# Shaping a nanobody against the probable cyclase otaY

The target is the probable cyclase otaY from Aspergillus niger.

Target sequence: MDLKSRAETFLTTIVNRRETASIEHYLHPDAQFKHNDLPSMSTAELLAFWPQVLDESPDFRVQILATIAEGLRVWVYSRVEGRLGKGVMDDVHMLEFDGNGLLIRSRGIQREVVEEMEK

Starting nanobody, numbered sequentially along the chain: QVQLVESGGGLVQAGGSLRLSCAASGSISSIFAIGWYRQAPGKQRELVAAILFSDRTEYGDFVKGRFTISRGNAKNTVYLQMNSLSVEDTAVYYCAAILLNFASSDDGYWGQGTQVTVSS

A model of the two together, with the target as the first chain:
């Protein structure tokens, strides 16, 4: 299983192609996502809320810049535009899949892309 | 853009109660959760309570049933009822609007904070 391609296809499918019906094919149904001090999120909550994210962010786009994989872990570096209330962002999505290619854990870091300081 | 305005902080004696309010305005339809966080001097910010778009609630372990988060009649207002306060609850309390970032919720907007001081 080519998890690099699977991770890239997942991100571009849910953002660029805006295909909400395809999301559950990538996610373990019992997954729980917990990132530091943020509230937990389940697969069901993600599926229920994602259509509204798309509706409110018509210009939401992701560009894959680099992808690195080792075993069941895939880190995808991407550039994100058009997210409501955000400027251009650089994201790293740290994805972990199970043996069947379903996402069981994810974390992300992001930062706003600012103008270069040239002087 | 989302603006958050906290109110209700102040000085209270141990064993007392306070009610914090958070009013969100602006582009609120993409908010996955609204939560309360706190930070005491020299400590990391920690989750106190959150209420999701589904009205499911989550509490930090230290809350131990003393605090209750609720949504007001206007869905953009959230309350934190804090009972049985102790000196360990002294902190700046922040309201946060949490956005969904794919399979994580690590993005958001923050209020300016409101001080809660519990005296013994």
């Amino acid at each position: 299983m080519d998890l690099k391609s699977r991770a890239e296809t997942f991100l571009t499918t849910i953002v660029n192609r805006r295909e909400t019906a395809s999301i559950e094919h990538y996610l373990h149904p019992d997954a729980q996502f917990k990132h530091n001090d943020l509230p937990s999120m389940s697969t069901a909550e993600l599926l229920a809320f994602w259509p509204q994210v798309l509706d409110e962010s018509p210009d939401f786009r992701v560009q894959i810049l680099a992808t690195i994989a080792e075993g069941l872990r895939v880190w995808v570096y991407s550039r994100v535009e058009g997210r409501l209330g955000k400027g251009v962002m650089d994201d790293v999505h740290m994805l972990e899949f199970d043996g069947n290619g379903l996402l069981i854990r994810s974390r992300g870091i992001q930062r706003e892309v600012v103008e270069e300081m040239e002087k | 853009q989302v603006q958050l305005v906290e109110s209700g902080g102040g000085l209270v004696q141990a064993g007392g109660s306070l009610r914090l309010s958070c009013a969100a305005s602006g582009s609120i339809s993409s908010i996955f959760a609204i939560g309360w966080y706190r930070q005491a001097p020299g400590k990391q910010r920690e989750l106190v309570a959150a209420i999701l778009f589904s009205d499911r609630t989550e509490y930090g372990d230290f809350v131990k049933g003393r605090f209750t988060i609720s949504r007001g009649n206007a869905k953009n207002t959230v309350y934190l009822q804090m009972n049985s306060l102790s000196v360990e609850d002294t902190a700046v309390y922040y309201c946060a609007a949490i956005l969904l970032n794919f399979a994580s919720s690590d993005d958001g907007y923050w209020g300016q904070g409101t001080q809660v001081t519990v005296s013994s």

Every structure and outcome here is a model's prediction, and none has been checked by experiment.

## The CDR3 loop

Is binding preserved, improved or reduced after changing the binder's asparagine 101 and serine 104 to glycine? Preserved, by prediction, so the starting design remains the running best. Both original residues only graze the target. Gly101 adds a backbone hydrogen bond to target His35, and Gly104 adds one to target Gln110, but salt bridges to target Lys34 and Lys86 disappear elsewhere. The gains and losses may cancel.

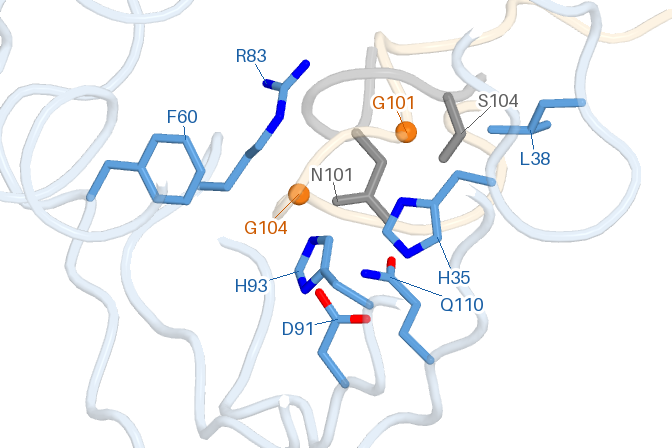
Asparagine 101 and serine 104 to glycine near target His35, His93 and Gln110, with old side chains gray, new residues orange and target residues blue. Throughout, dashed lines are the polar contacts of just the one model drawn; the text counts only contacts that most of the models share.

Does phenylalanine 102 to tryptophan strengthen or weaken the complex? It does neither in the model, and phenylalanine stays. Binder Phe102 sits against target Leu11, Ile14, Trp50 and His93. The larger ring leaves Leu11 and reaches target Phe10, Phe33, Met41, Leu46 and Leu103, while the same salt bridges are lost. This greasy pocket seems to accept either aromatic residue.

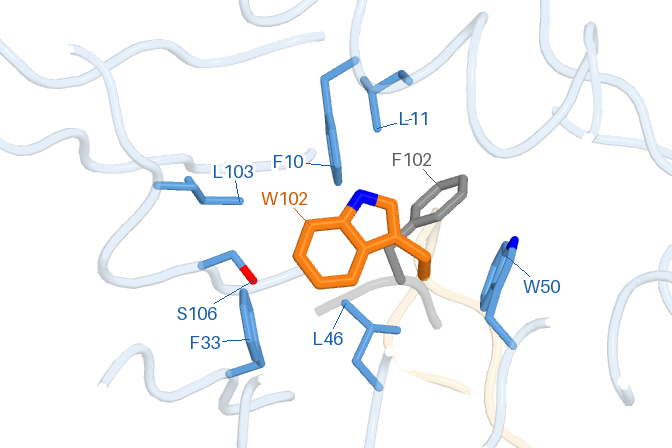
Phenylalanine 102 to tryptophan among target Phe10, Leu11, Phe33 and Trp50.

Should you prioritize serine 105 to threonine? Yes: predicted binding rises, and this mutant becomes the running best. Either side chain rests on target Leu38, and threonine's extra methyl group plausibly suits that nonpolar neighbor. Nearby, binder Ser104 now touches target His35, and binder Asp106 hydrogen-bonds to target Gln110.

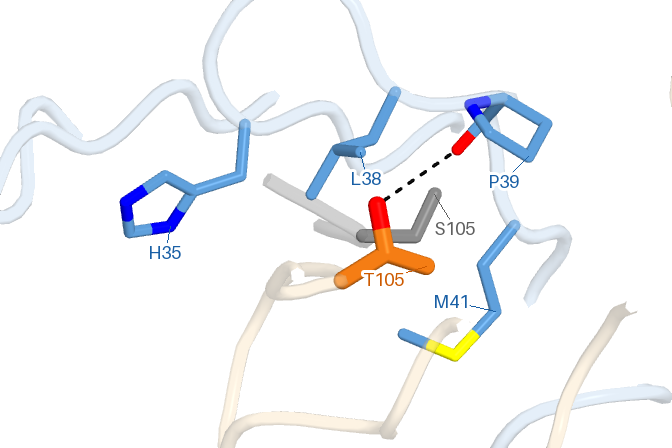
Serine 105 to threonine beside target His35, Leu38 and Met41.

What happens to binding with asparagine 101 to tyrosine plus threonine 105 to valine? It is predicted to improve, and both substitutions carry forward. In the threonine mutant, binder Asn101 hydrogen-bonds to target Asp91. Tyr101 instead lies against target Arg83 and Gln110, with a backbone hydrogen bond to His93. Val105 swaps a hydroxyl for a methyl, keeping target Leu38 and adding Met41. A broader ring and a greasier side chain could both help, but this mutant cannot separate them.

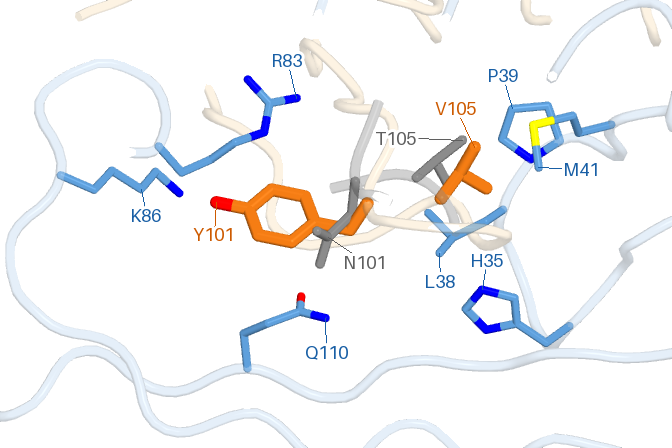
Asparagine 101 to tyrosine and threonine 105 to valine, with target Leu38, Met41, Arg83 and Gln110.

## Polar positions in CDR1 and CDR2

Is the complex stronger or weaker with serine 30 to arginine? Weaker, the model predicts, so serine stays. In CDR1, Ser30 touches target Glu56 and Leu84. Arginine turns to target Gln52 and hydrogen-bonds there, while the nanobody shifts and loses some packing against target Asp37, Pro39 and Glu45. The long side chain may be hard to fit without disturbing other contacts.

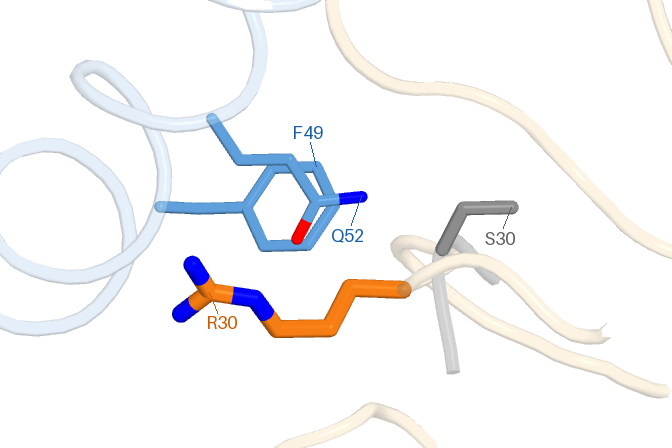
Serine 30 to arginine near target Phe49 and Gln52, with the old binder laid onto the new pose.

Does glutamate 58 to asparagine deserve priority? No: predicted binding falls sharply, and the mutant is set aside. In CDR2, Glu58 forms a salt bridge with target Lys34, rests on Pro39 and hydrogen-bonds to both the backbone and side chain of Ser40. Asparagine keeps only the proline contact, probably because it lacks both the charge and the reach.

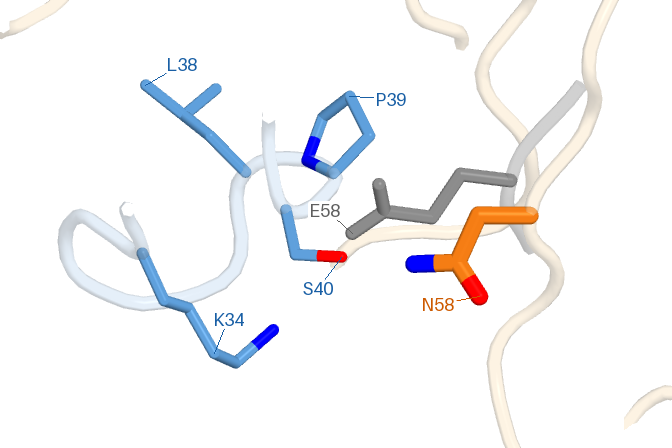
Glutamate 58 to asparagine beside target Lys34, Pro39 and Ser40.

## The pocket around CDR3

Is binding preserved, improved or reduced following phenylalanine 102 to serine and aspartate 106 to glutamate? Reduced in the prediction, so neither is kept. Binder Phe102 now nestles among target Leu11, Ile14, Val15, Phe60, Asp91 and His93. Serine gives up that packing, and the nanobody shifts. Binder Asp106 only brushes the target, and glutamate finds no lasting partner. The missing ring is the likelier cause, though it is not tested alone.

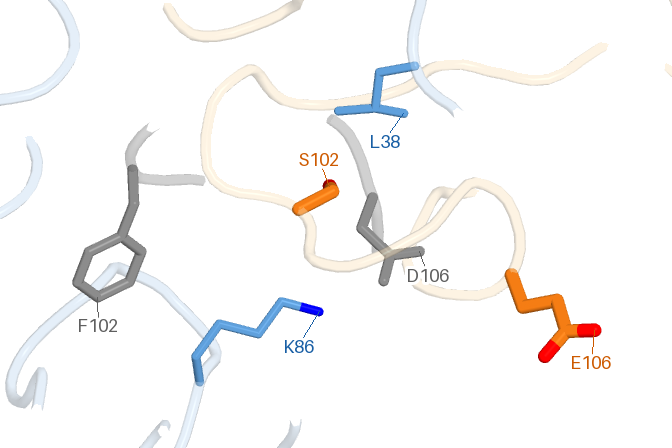
Phenylalanine 102 to serine and aspartate 106 to glutamate near target Leu38 and Lys86, with the old binder laid onto the new pose.

Does alanine 103 to valine strengthen or weaken the complex? It strengthens the modelled complex slightly and joins the running best. Binder Ala103 touches target Phe10 and makes a backbone hydrogen bond to target Ser106. Valine keeps both and adds packing against target Leu46, Leu103 and Ser106, apparently filling spare room. Binder Tyr101 gains a hydrogen bond to target Asp91, but hydrogen bonds to target His93 are lost, which may limit the benefit.

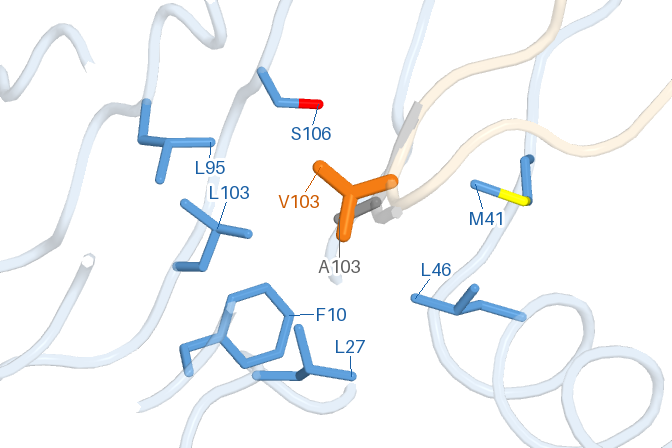
Alanine 103 to valine among target Phe10, Leu46, Leu103 and Ser106.

## Around the target's Phe49 helix

Should you prioritize serine 29 to asparagine with phenylalanine 32 to methionine? No: binding is expected to fall, and the running best stands. In CDR1, Asn29 keeps serine's hydrogen bond to target Glu56 but loses the backbone bond to target Gln52. Met32 still touches target Met41 and Phe49 but lacks the ring's contact with Glu45. Either loss could loosen the hold on this helix.

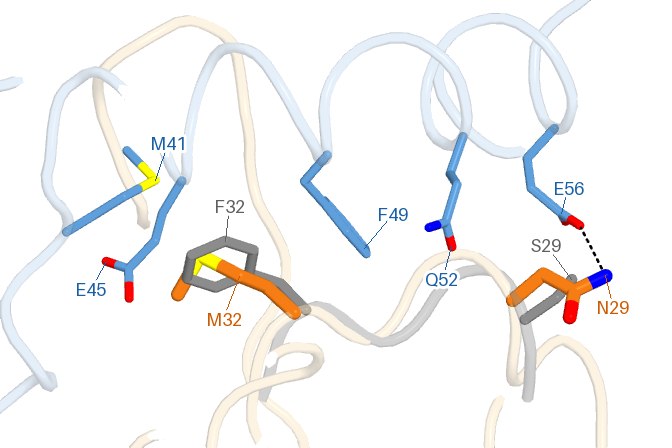
Serine 29 to asparagine and phenylalanine 32 to methionine, with target Glu45, Phe49, Gln52 and Glu56.

How does binding fare with phenylalanine 53 to isoleucine and leucine 100 to isoleucine? It is greatly reduced in the model, and both are dropped. Binder Phe53 covers target Glu45, Ala48 and Phe49, whereas isoleucine reaches only Phe49. Binder Ile100 keeps most of leucine's contacts but misses target Leu46, and the salt bridge to target Lys34 breaks elsewhere. Thinner coverage of the helix may be responsible, though each substitution's share is unknown.

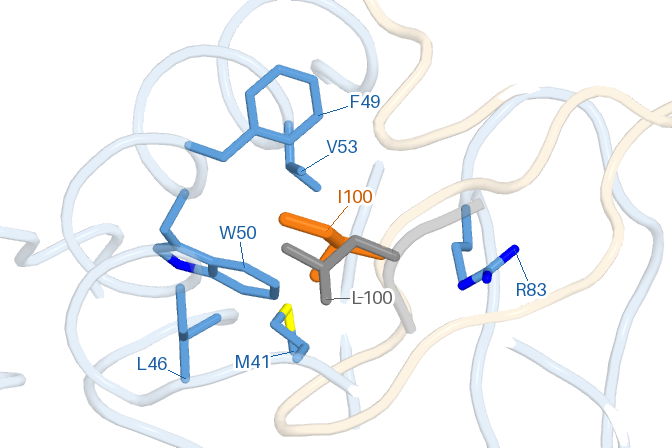
Leucine 100 to isoleucine among target Met41, Leu46, Phe49 and Trp50.

Does arginine 56 to tyrosine make the complex stronger or weaker? Much weaker, by prediction, so arginine stays. In CDR2, Arg56 hydrogen-bonds to the backbone and side chain of target Ser40 and forms a salt bridge with target Glu45. Tyrosine merely skims Glu45. A rigid, neutral ring seems a poor replacement for a flexible, positively charged hydrogen-bond donor here.

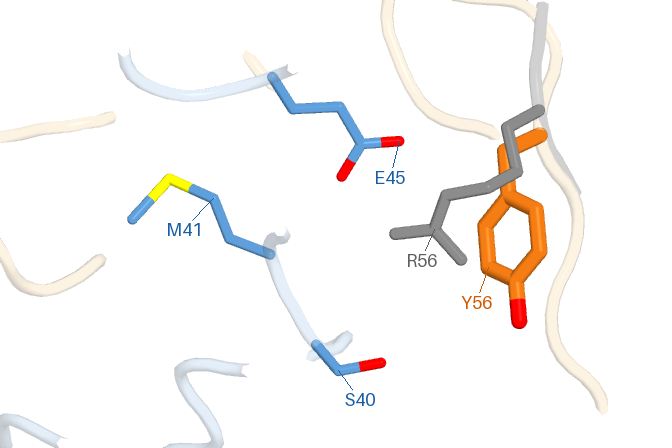
Arginine 56 to tyrosine beside target Ser40, Met41 and Glu45.

## CDR3 and CDR1

Is leucine 100 to tyrosine with valine 103 to phenylalanine worth prioritizing? No: computed binding falls, and neither carries forward. Binder Leu100 touches target Met41, Leu46, Phe49, Trp50 and Val53 and makes a backbone hydrogen bond to Arg83. Tyrosine keeps only Met41 and hydrogen-bonds to the target backbone at Phe33 and Pro39. Binder Phe103 extends valine's packing to target Leu11, Phe33 and Leu95 but loses the backbone bond to Ser106. Together, the larger rings may keep the loop from seating as before.

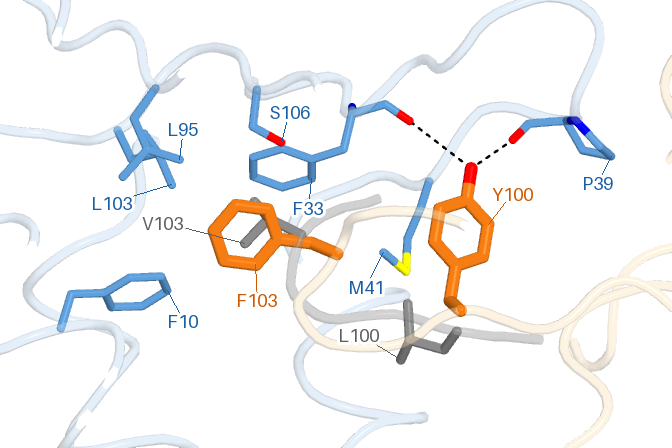
Leucine 100 to tyrosine and valine 103 to phenylalanine, with target Phe10, Phe33, Pro39 and Met41.

Is binding preserved, improved or reduced when serine 30 to arginine accompanies phenylalanine 102 to serine? Predicted binding is heavily reduced, leaving the running best unchanged. Binder Ser30 makes only glancing contact at this stage, and arginine gains a salt bridge to target Glu56. But binder Ser102 loses the ring's packing against target Leu11, Ile14, Val15 and His93, and the nanobody moves. The new charge pair apparently cannot offset that loss, and arginine may contribute to the drop, as its earlier result suggests.

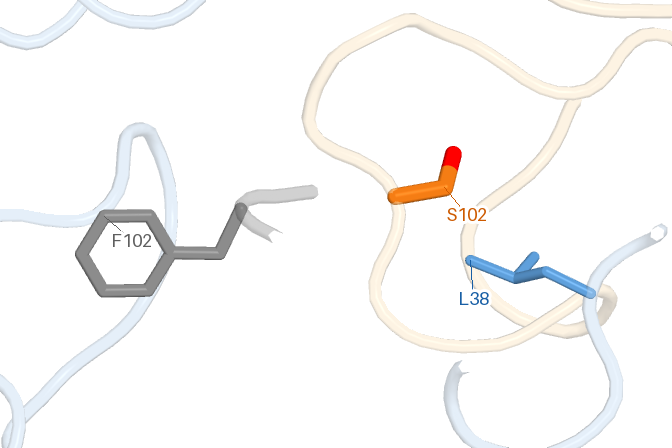
Phenylalanine 102 to serine near target Leu38, with the old binder laid onto the new pose.

Do isoleucine 34 to valine and tyrosine 101 to glycine strengthen or weaken the complex? They weaken it in the model and are not kept. Neither residue at binder position 34 makes lasting contact with the target. Gly101 loses tyrosine's packing against target Arg83, Asp91 and Gln110 and its hydrogen bond to Asp91, and the nanobody settles differently. Glycine was probably tolerated earlier because it replaced an asparagine that contributed little. An indirect effect of binder Val34 remains possible.

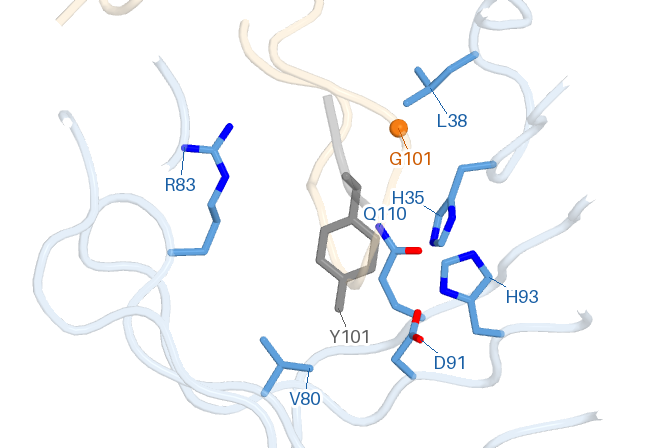
Tyrosine 101 to glycine near target Arg83, Asp91 and Gln110, with the old binder laid onto the new pose.

## The whole interface

The best design overall carries asparagine 101 to tyrosine, alanine 103 to valine and serine 105 to valine, the last by way of threonine. It is predicted to bind far better than the start, with moderate confidence in the modelled interface.

Final sequence: QVQLVESGGGLVQAGGSLRLSCAASGSISSIFAIGWYRQAPGKQRELVAAILFSDRTEYGDFVKGRFTISRGNAKNTVYLQMNSLSVEDTAVYYCAAILLYFVSVDDGYWGQGTQVTVSS

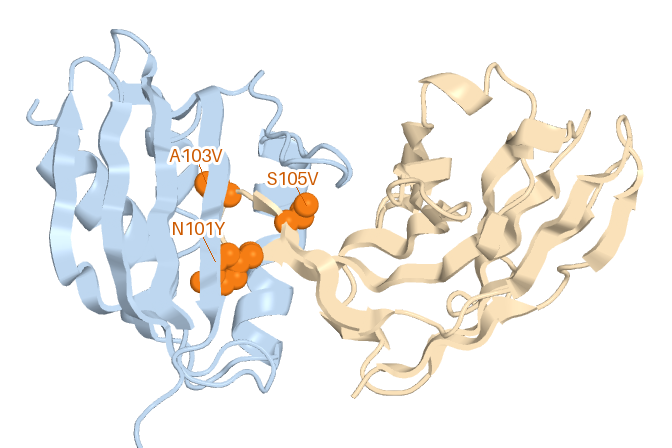
The final complex, with the target pale blue, the binder pale orange and side chains that differ from the start as orange spheres.

The predictions favor a CDR3 that fills the target's largely hydrophobic pocket. That means leucine at binder position 100, an aromatic ring at 102 (tryptophan does about as well as phenylalanine) and compact, branched side chains at 103 and 105, with valine at both in the best design. Tyrosine at 101 appears to suit the polar patch of target Arg83, Asp91 and Gln110, although it is never tested alone.

Outside CDR3, the predictions favor keeping the binder's charged Arg56 and Glu58, which face target Glu45 and Lys34 respectively and share Ser40. Replacing either one alone carries a large predicted cost. Paired substitutions also support retaining binder Ser29, Phe32 and Phe53 along the target helix. The changes to avoid are neutralizing those CDR2 charges, stripping the rings from 101 or 102, enlarging 100 and 103 together, and placing arginine at 30.